Review of a nanobody designed against a Chloroflexota antibiotic biosynthesis monooxygenase

Target sequence: MFVVCNRVSIHPDHAPQFEAMFMSRAHKVDQMPGFVSFQLLKPMKASDGYVVMVTWESKEHYHAWLKSESFHQGHSRTGSLPEGTMTSPQTIELYELLEHTRAEVS

Starting nanobody, numbered sequentially rather than by an antibody scheme: QVQLQESGGGLVQAGGSLRLSCAVSGSTSNILFMDWYRQAPGKQRELVASLALIGFTEYADSVKGRFTITRDNAKNTVYLQMNSLKPEDTAVYYCHAAVLGPVFLFGHVDYWGQGTQVTVSS

Every structure and effect described here was predicted by computer, and none was measured.

The first trial made F104T in the binder's CDR3, where Phe104 only grazed the target's Met86 and Gln90. With F104T in place, the target was predicted to be engaged about as well as by the starting design, which remained the baseline. Threonine rested against target Thr78, and binder Glu58 lost its salt bridge to target Lys67. The ring probably contributed little in this pose.

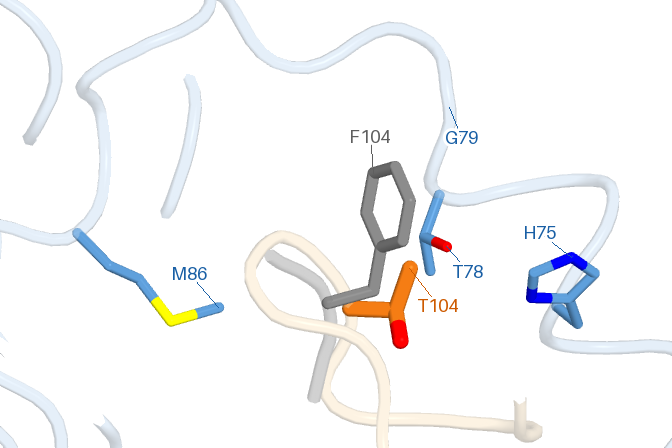
F104T near target His75, Thr78 and Met86, with the old side chain gray, the new one orange and target residues blue. Only one of the repeated predictions is pictured each time, with dashes for its possible hydrogen bonds; the text follows the consensus of the predictions, so the two can differ.

The next trial combined F33W in CDR1 with L100R and L105I in CDR3. Phe33 had lain against the target's Leu66 and Lys67, Leu100 against its Gln90 and Ile92, and Leu105 against its Val52. The variant was predicted to bind worse and was dropped. It could not be placed reliably. Added bulk or charge at largely nonpolar contacts may have been responsible, but no edit could be singled out.

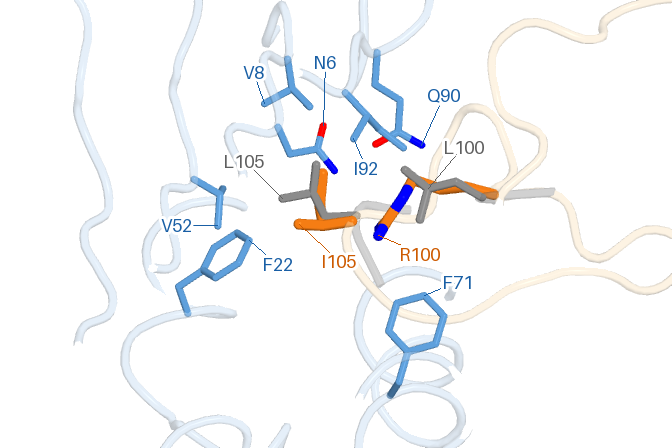
L105I and L100R near target Val52, Phe71, Gln90 and Ile92.

S29N altered a CDR1 serine that had no consistent contact with the target. Taken alone, the variant seemed likely to bind as tightly as the baseline, and it was not kept. Asparagine found no steady partner either, which probably explained the indifference.

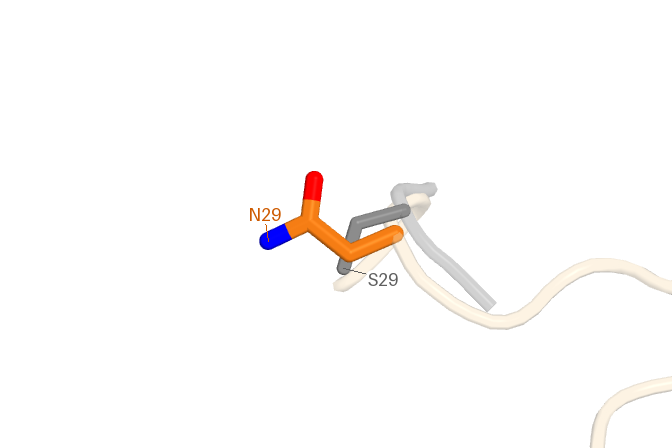
S29N, with no target residue close enough to be drawn.

F56E replaced a CDR2 ring that lay along the target's helical Lys59, Glu60 and His63. With F56E in place, modelled engagement was worse than the baseline's, and the edit was discarded. No dependable pose emerged. Glutamate presumably gave up the ring's broad packing and may have been repelled by target Glu60.

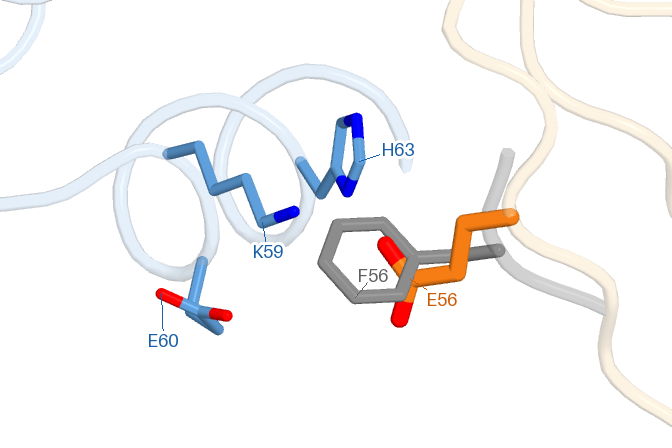
F56E beside target Lys59, Glu60 and His63.

S50H and A52K in CDR2 were tried with V103R in CDR3. Ser50 had hydrogen-bonded to the target's Lys67, Ala52 had brushed its His63, and Val103 had no steady partner. The variant was predicted to bind far worse and was rejected. Its placement was uncertain. Larger, potentially positive side chains near target Lys67 might have brought crowding and repulsion, though the effects could not be separated.

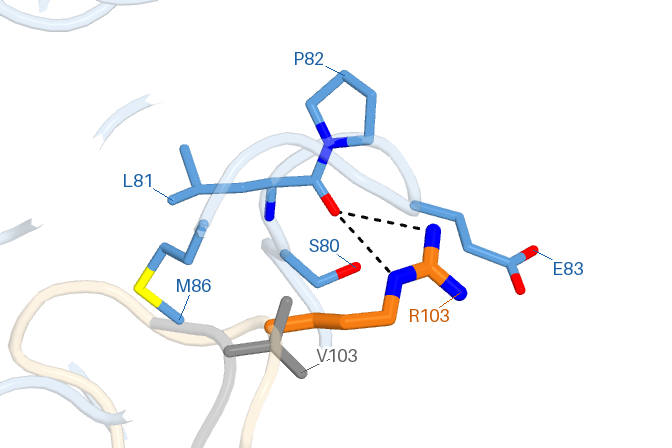
V103R near target Leu81, Pro82, Glu83 and Met86.

F106Y added a hydroxyl to a CDR3 ring that touched the target's Arg25, Phe71 and Gly74. Taken alone, this variant was expected to bind more tightly, and it became the baseline. Tyrosine kept target Phe71 and Gly74 and exchanged Arg25 for Trp65. Binder Val103 now touched target His75 and hydrogen-bonded through its backbone to Gln90. With no hydrogen bond evident for the hydroxyl, the gain may have come from the loop settling differently.

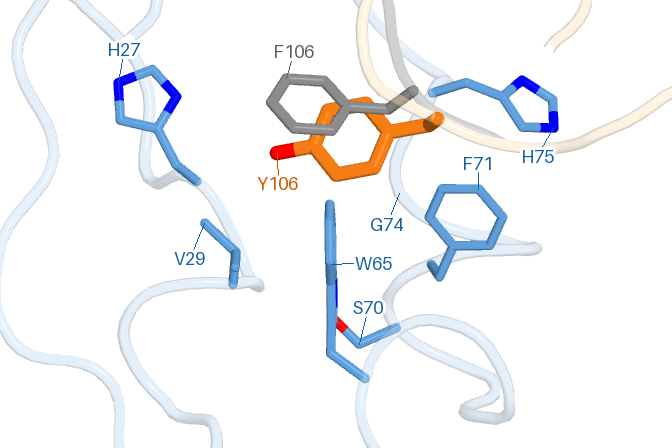
F106Y among target Trp65, Phe71, Gly74 and His75.

L105G removed a CDR3 side chain that now touched the target's Asn6, Phe38 and Val52, at a residue whose backbone bonded to target Gln90. With L105G in place, the target was predicted to be engaged worse, so the baseline stood. Glycine held no steady contact, and binder Tyr106 slipped off target Phe71. The leucine apparently anchored this arrangement of the loop.

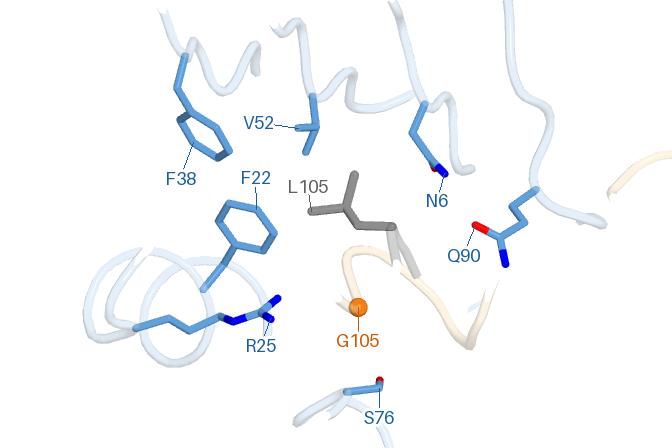
L105G near target Asn6, Phe38, Val52 and Gln90.

E58D shortened a CDR2 acid that hydrogen-bonded to the target's His63 and formed a salt bridge with its Lys67. The variant was computed to bind about as well and was not adopted. Aspartate kept only the salt bridge, suggesting that either acid could reach the flexible lysine and that the histidine bond was dispensable.

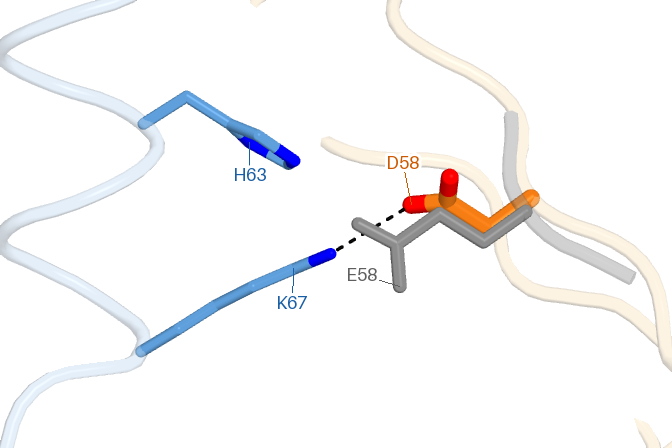
E58D beside target His63 and Lys67.

V103I enlarged the CDR3 valine that touched the target's His75 and bonded through its backbone to Gln90. Taken alone, the variant seemed likely to bind as tightly as the baseline, which stayed unchanged. Isoleucine reproduced both interactions, so the extra carbon apparently added little.

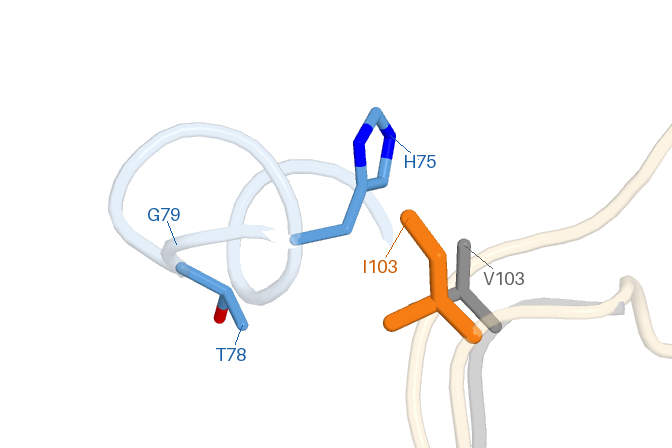
V103I near target His75, Thr78 and Gly79.

N30S changed a CDR1 asparagine that hydrogen-bonded to the backbone of the target's Gln90. With N30S in place, predicted engagement improved, and the edit joined the baseline. Serine sat against target Gln90 and Ile92. Binder Ser29 took over the bond to the Gln90 backbone and touched target Thr91, while binder Ser27 reached Pro89. The smaller residue probably let CDR1 lie closer along this strand, outweighing the backbone bonds to Gln90 lost by binder residues 103 and 105.

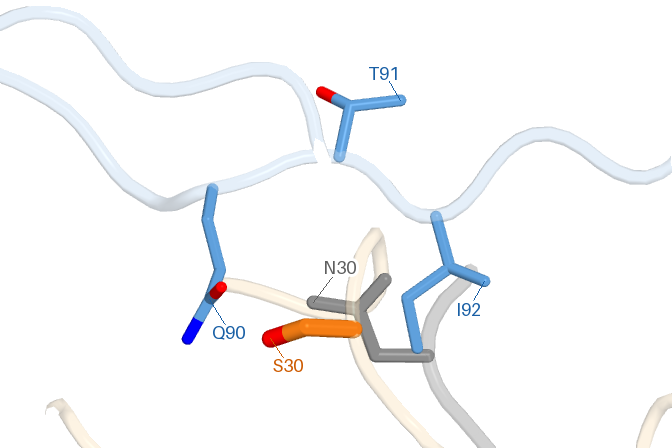
N30S beside target Gln90, Thr91 and Ile92.

L53I swapped isomers in CDR2, where leucine rested on the target's Ile92 and Leu94. The variant was predicted to bind better and was carried forward. Isoleucine had the same partners, so the contacts did not explain the gain. Its branching nearer the backbone may have suited this nonpolar strand surface.

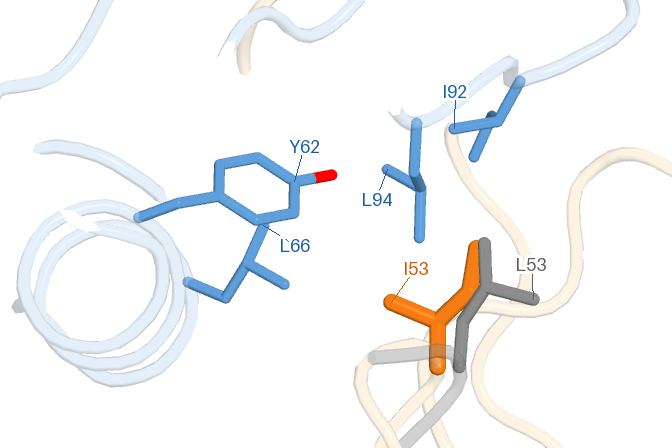
L53I among target Tyr62, Leu66, Ile92 and Leu94.

A52S put a hydroxyl on the CDR2 alanine that skimmed the target's His63. Taken alone, the variant was expected to bind about as tightly as the baseline, and it was set aside. Serine also only skimmed the histidine, its hydroxyl apparently finding no partner.

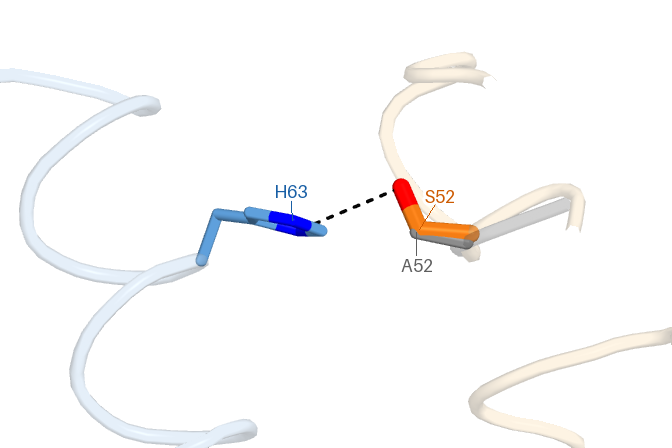
A52S beside target His63.

A52S was then combined with V103P and L105G in CDR3. In the baseline, Ala52 grazed the target's His63, Val103 had no stable contact, and Leu105 touched the target's Phe38 and Val52. With all three in place, the target was predicted to be engaged better, and the set became the baseline.

Ser52 now hydrogen-bonded to target His63, and Pro103 packed against target Phe18 and Met86. Binder Gly105 and Gly107 made backbone-to-backbone hydrogen bonds with target His75 and His72, respectively, while binder Phe104 reached target Leu81. Rigid proline and flexible glycine may together have allowed a new loop shape, which would explain why L105G alone had hurt an earlier baseline. Proline was never tested alone, so the credit belonged to the combination.

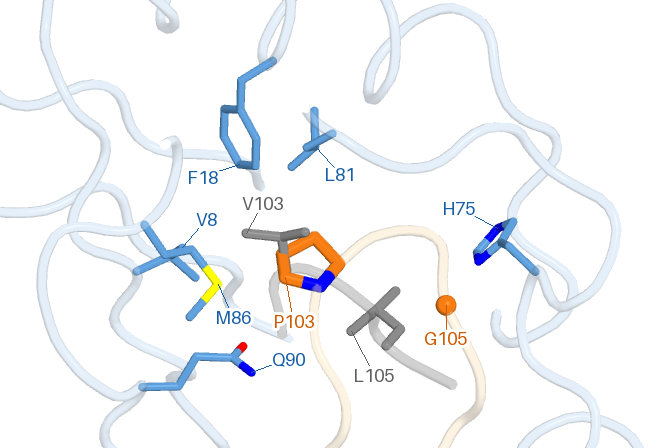
L105G and V103P near target Phe18, His75 and Met86, with the old binder laid onto the new pose.

F33L replaced the CDR1 ring spanning the target's His63, Leu66 and Lys67. The variant was predicted to bind far worse and was dropped. Leucine retained only Leu66, and the backbone bonds from CDR3 to target His72 and His75 disappeared. New polar contacts from binder Ser50 and Glu58 did not compensate. Covering this helix probably required a broad, flat ring.

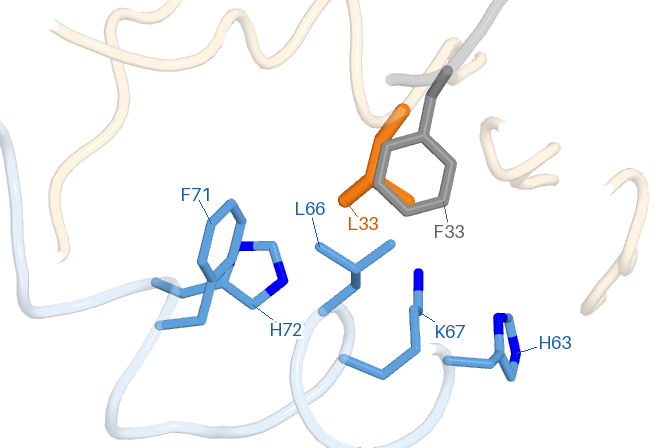
F33L beside target His63, Leu66 and Lys67.

I53F introduced a ring where the binder's isoleucine met the target's Ile92 and Leu94. Taken alone, the variant was expected to bind far less tightly, and the isoleucine stayed. Phenylalanine added target Tyr62 to those partners, but binder Leu32 lost target Ile92, and binder Ile54 lost Phe2 and Lys59. The ring seemed too large, pushing its neighbours off the surface.

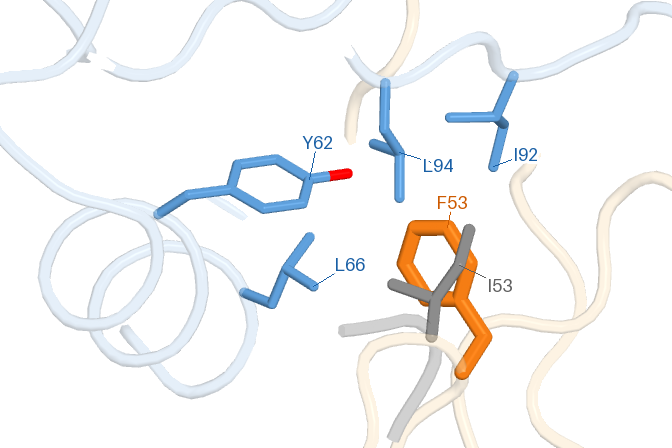
I53F among target Tyr62, Leu66, Ile92 and Leu94.

I54V trimmed a CDR2 side chain touching the target's Phe2, Lys59, Tyr62 and His63. With I54V in place, modelled engagement roughly matched the baseline, which was retained. Valine lost Lys59 but kept the aromatic partners, probably the more important ones. The CDR3 backbone bonds to target His72 and His75 also vanished, suggesting that they were not essential.

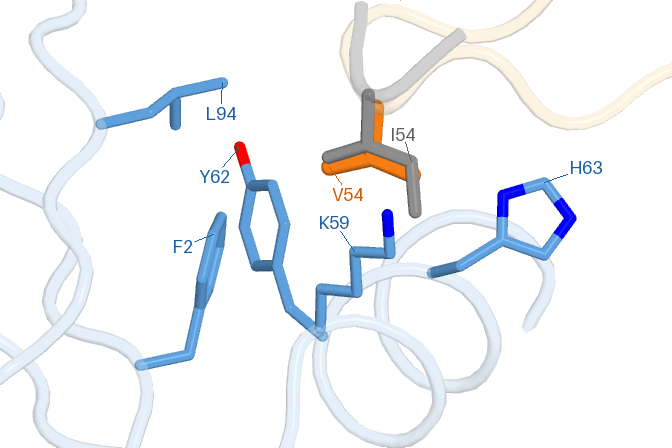
I54V among target Phe2, Lys59, Tyr62 and His63.

P103W put a large ring where the binder's proline touched the target's Phe18 and Met86. The variant was predicted to bind about as well and was not taken up. Tryptophan lay against target His75 and Thr78 and bonded through its backbone to Arg25, while binder Phe104 picked up target Val8 and Met86. The loop seemed to trade one set of contacts for a comparable one.

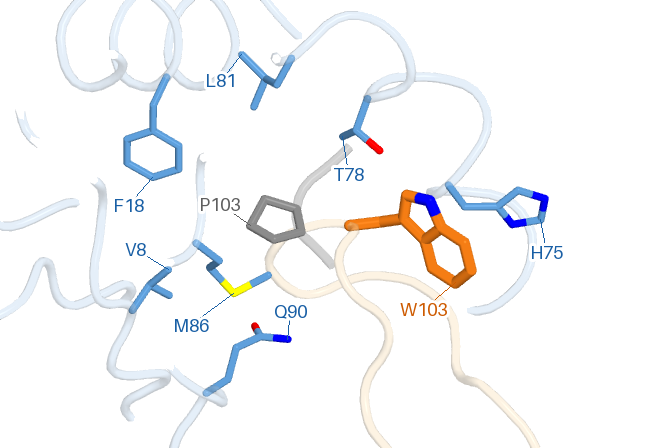
P103W near target Phe18, His75, Thr78 and Met86.

Y106K replaced the CDR3 tyrosine, which by now rested only on the target's Ser76. Taken alone, the variant seemed likely to bind as tightly as the baseline, and tyrosine was kept. Lysine merely brushed target His72, Gln73 and Gly74. The position had probably become peripheral when the loop rearranged.

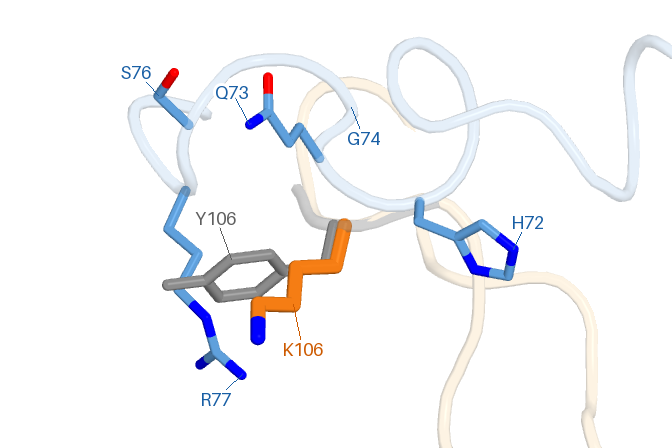
Y106K near target His72, Gln73, Gly74 and Ser76.

L100F, F104G and G105H changed CDR3 together. Leu100 had touched the target's Asn6, Phe71, Gln90 and Ile92. Phe104 had nestled among its Phe18, Met21, Phe22, Arg25 and Leu81, and Gly105 had bonded to its His75 backbone. With these edits in place, predicted engagement was worse, and the baseline stood. Phe100 kept target Phe71 and Ile92 but lost Asn6, Gly104 only grazed Met21, and His105 packed against His75 without the backbone bond. Emptying the hydrophobic pocket around binder position 104 was a plausible cause, though it was not isolated.

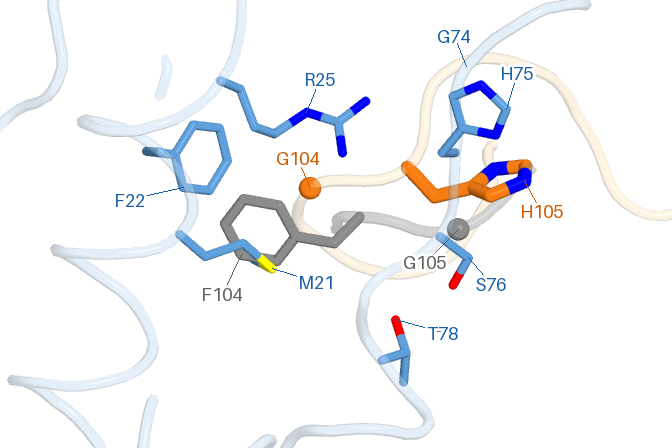
F104G and G105H near target Met21, Phe22, Arg25 and His75.

The best design carried N30S, A52S, L53I, V103P, L105G and F106Y. It was predicted to bind far better than the starting nanobody, with a confidently modelled interface.

Final sequence: QVQLQESGGGLVQAGGSLRLSCAVSGSTSSILFMDWYRQAPGKQRELVASLSIIGFTEYADSVKGRFTITRDNAKNTVYLQMNSLKPEDTAVYYCHAAVLGPPFGYGHVDYWGQGTQVTVSS

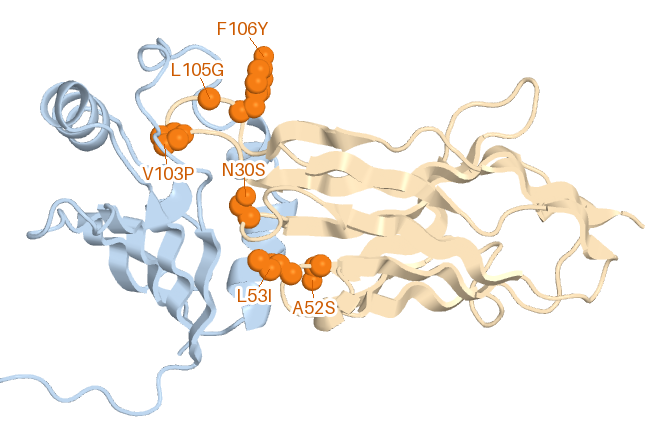
The final complex, with the target pale blue, the binder pale orange and side chains that differ from the start as orange spheres.

Against this target, the predictions favored phenylalanines at binder positions 33 and 56, covering the target helix from Lys59 to Lys67. Either acid at binder position 58 could pair with target Lys67, and isoleucine or valine served at 54. Along the target's stretch from Pro89 to Leu94, they favored a small serine at binder position 30 and isoleucine at 53. In CDR3, the preferred arrangement set Leu100 against target Phe71 and Ile92, and Phe104 among target Phe18, Met21, Phe22 and Leu81. That arrangement arrived with Ser52, Pro103 and Gly105 as a set, after which positions 103 and 106 tolerated quite different side chains.

The predictions argued against leucine at binder position 33, phenylalanine at 53, glutamate at 56 and, less certainly, combinations adding bulk and positive charge at the interface. They also favored judging each CDR3 edit in the current loop shape, since the roles of positions 104, 105 and 106 changed as the loop moved.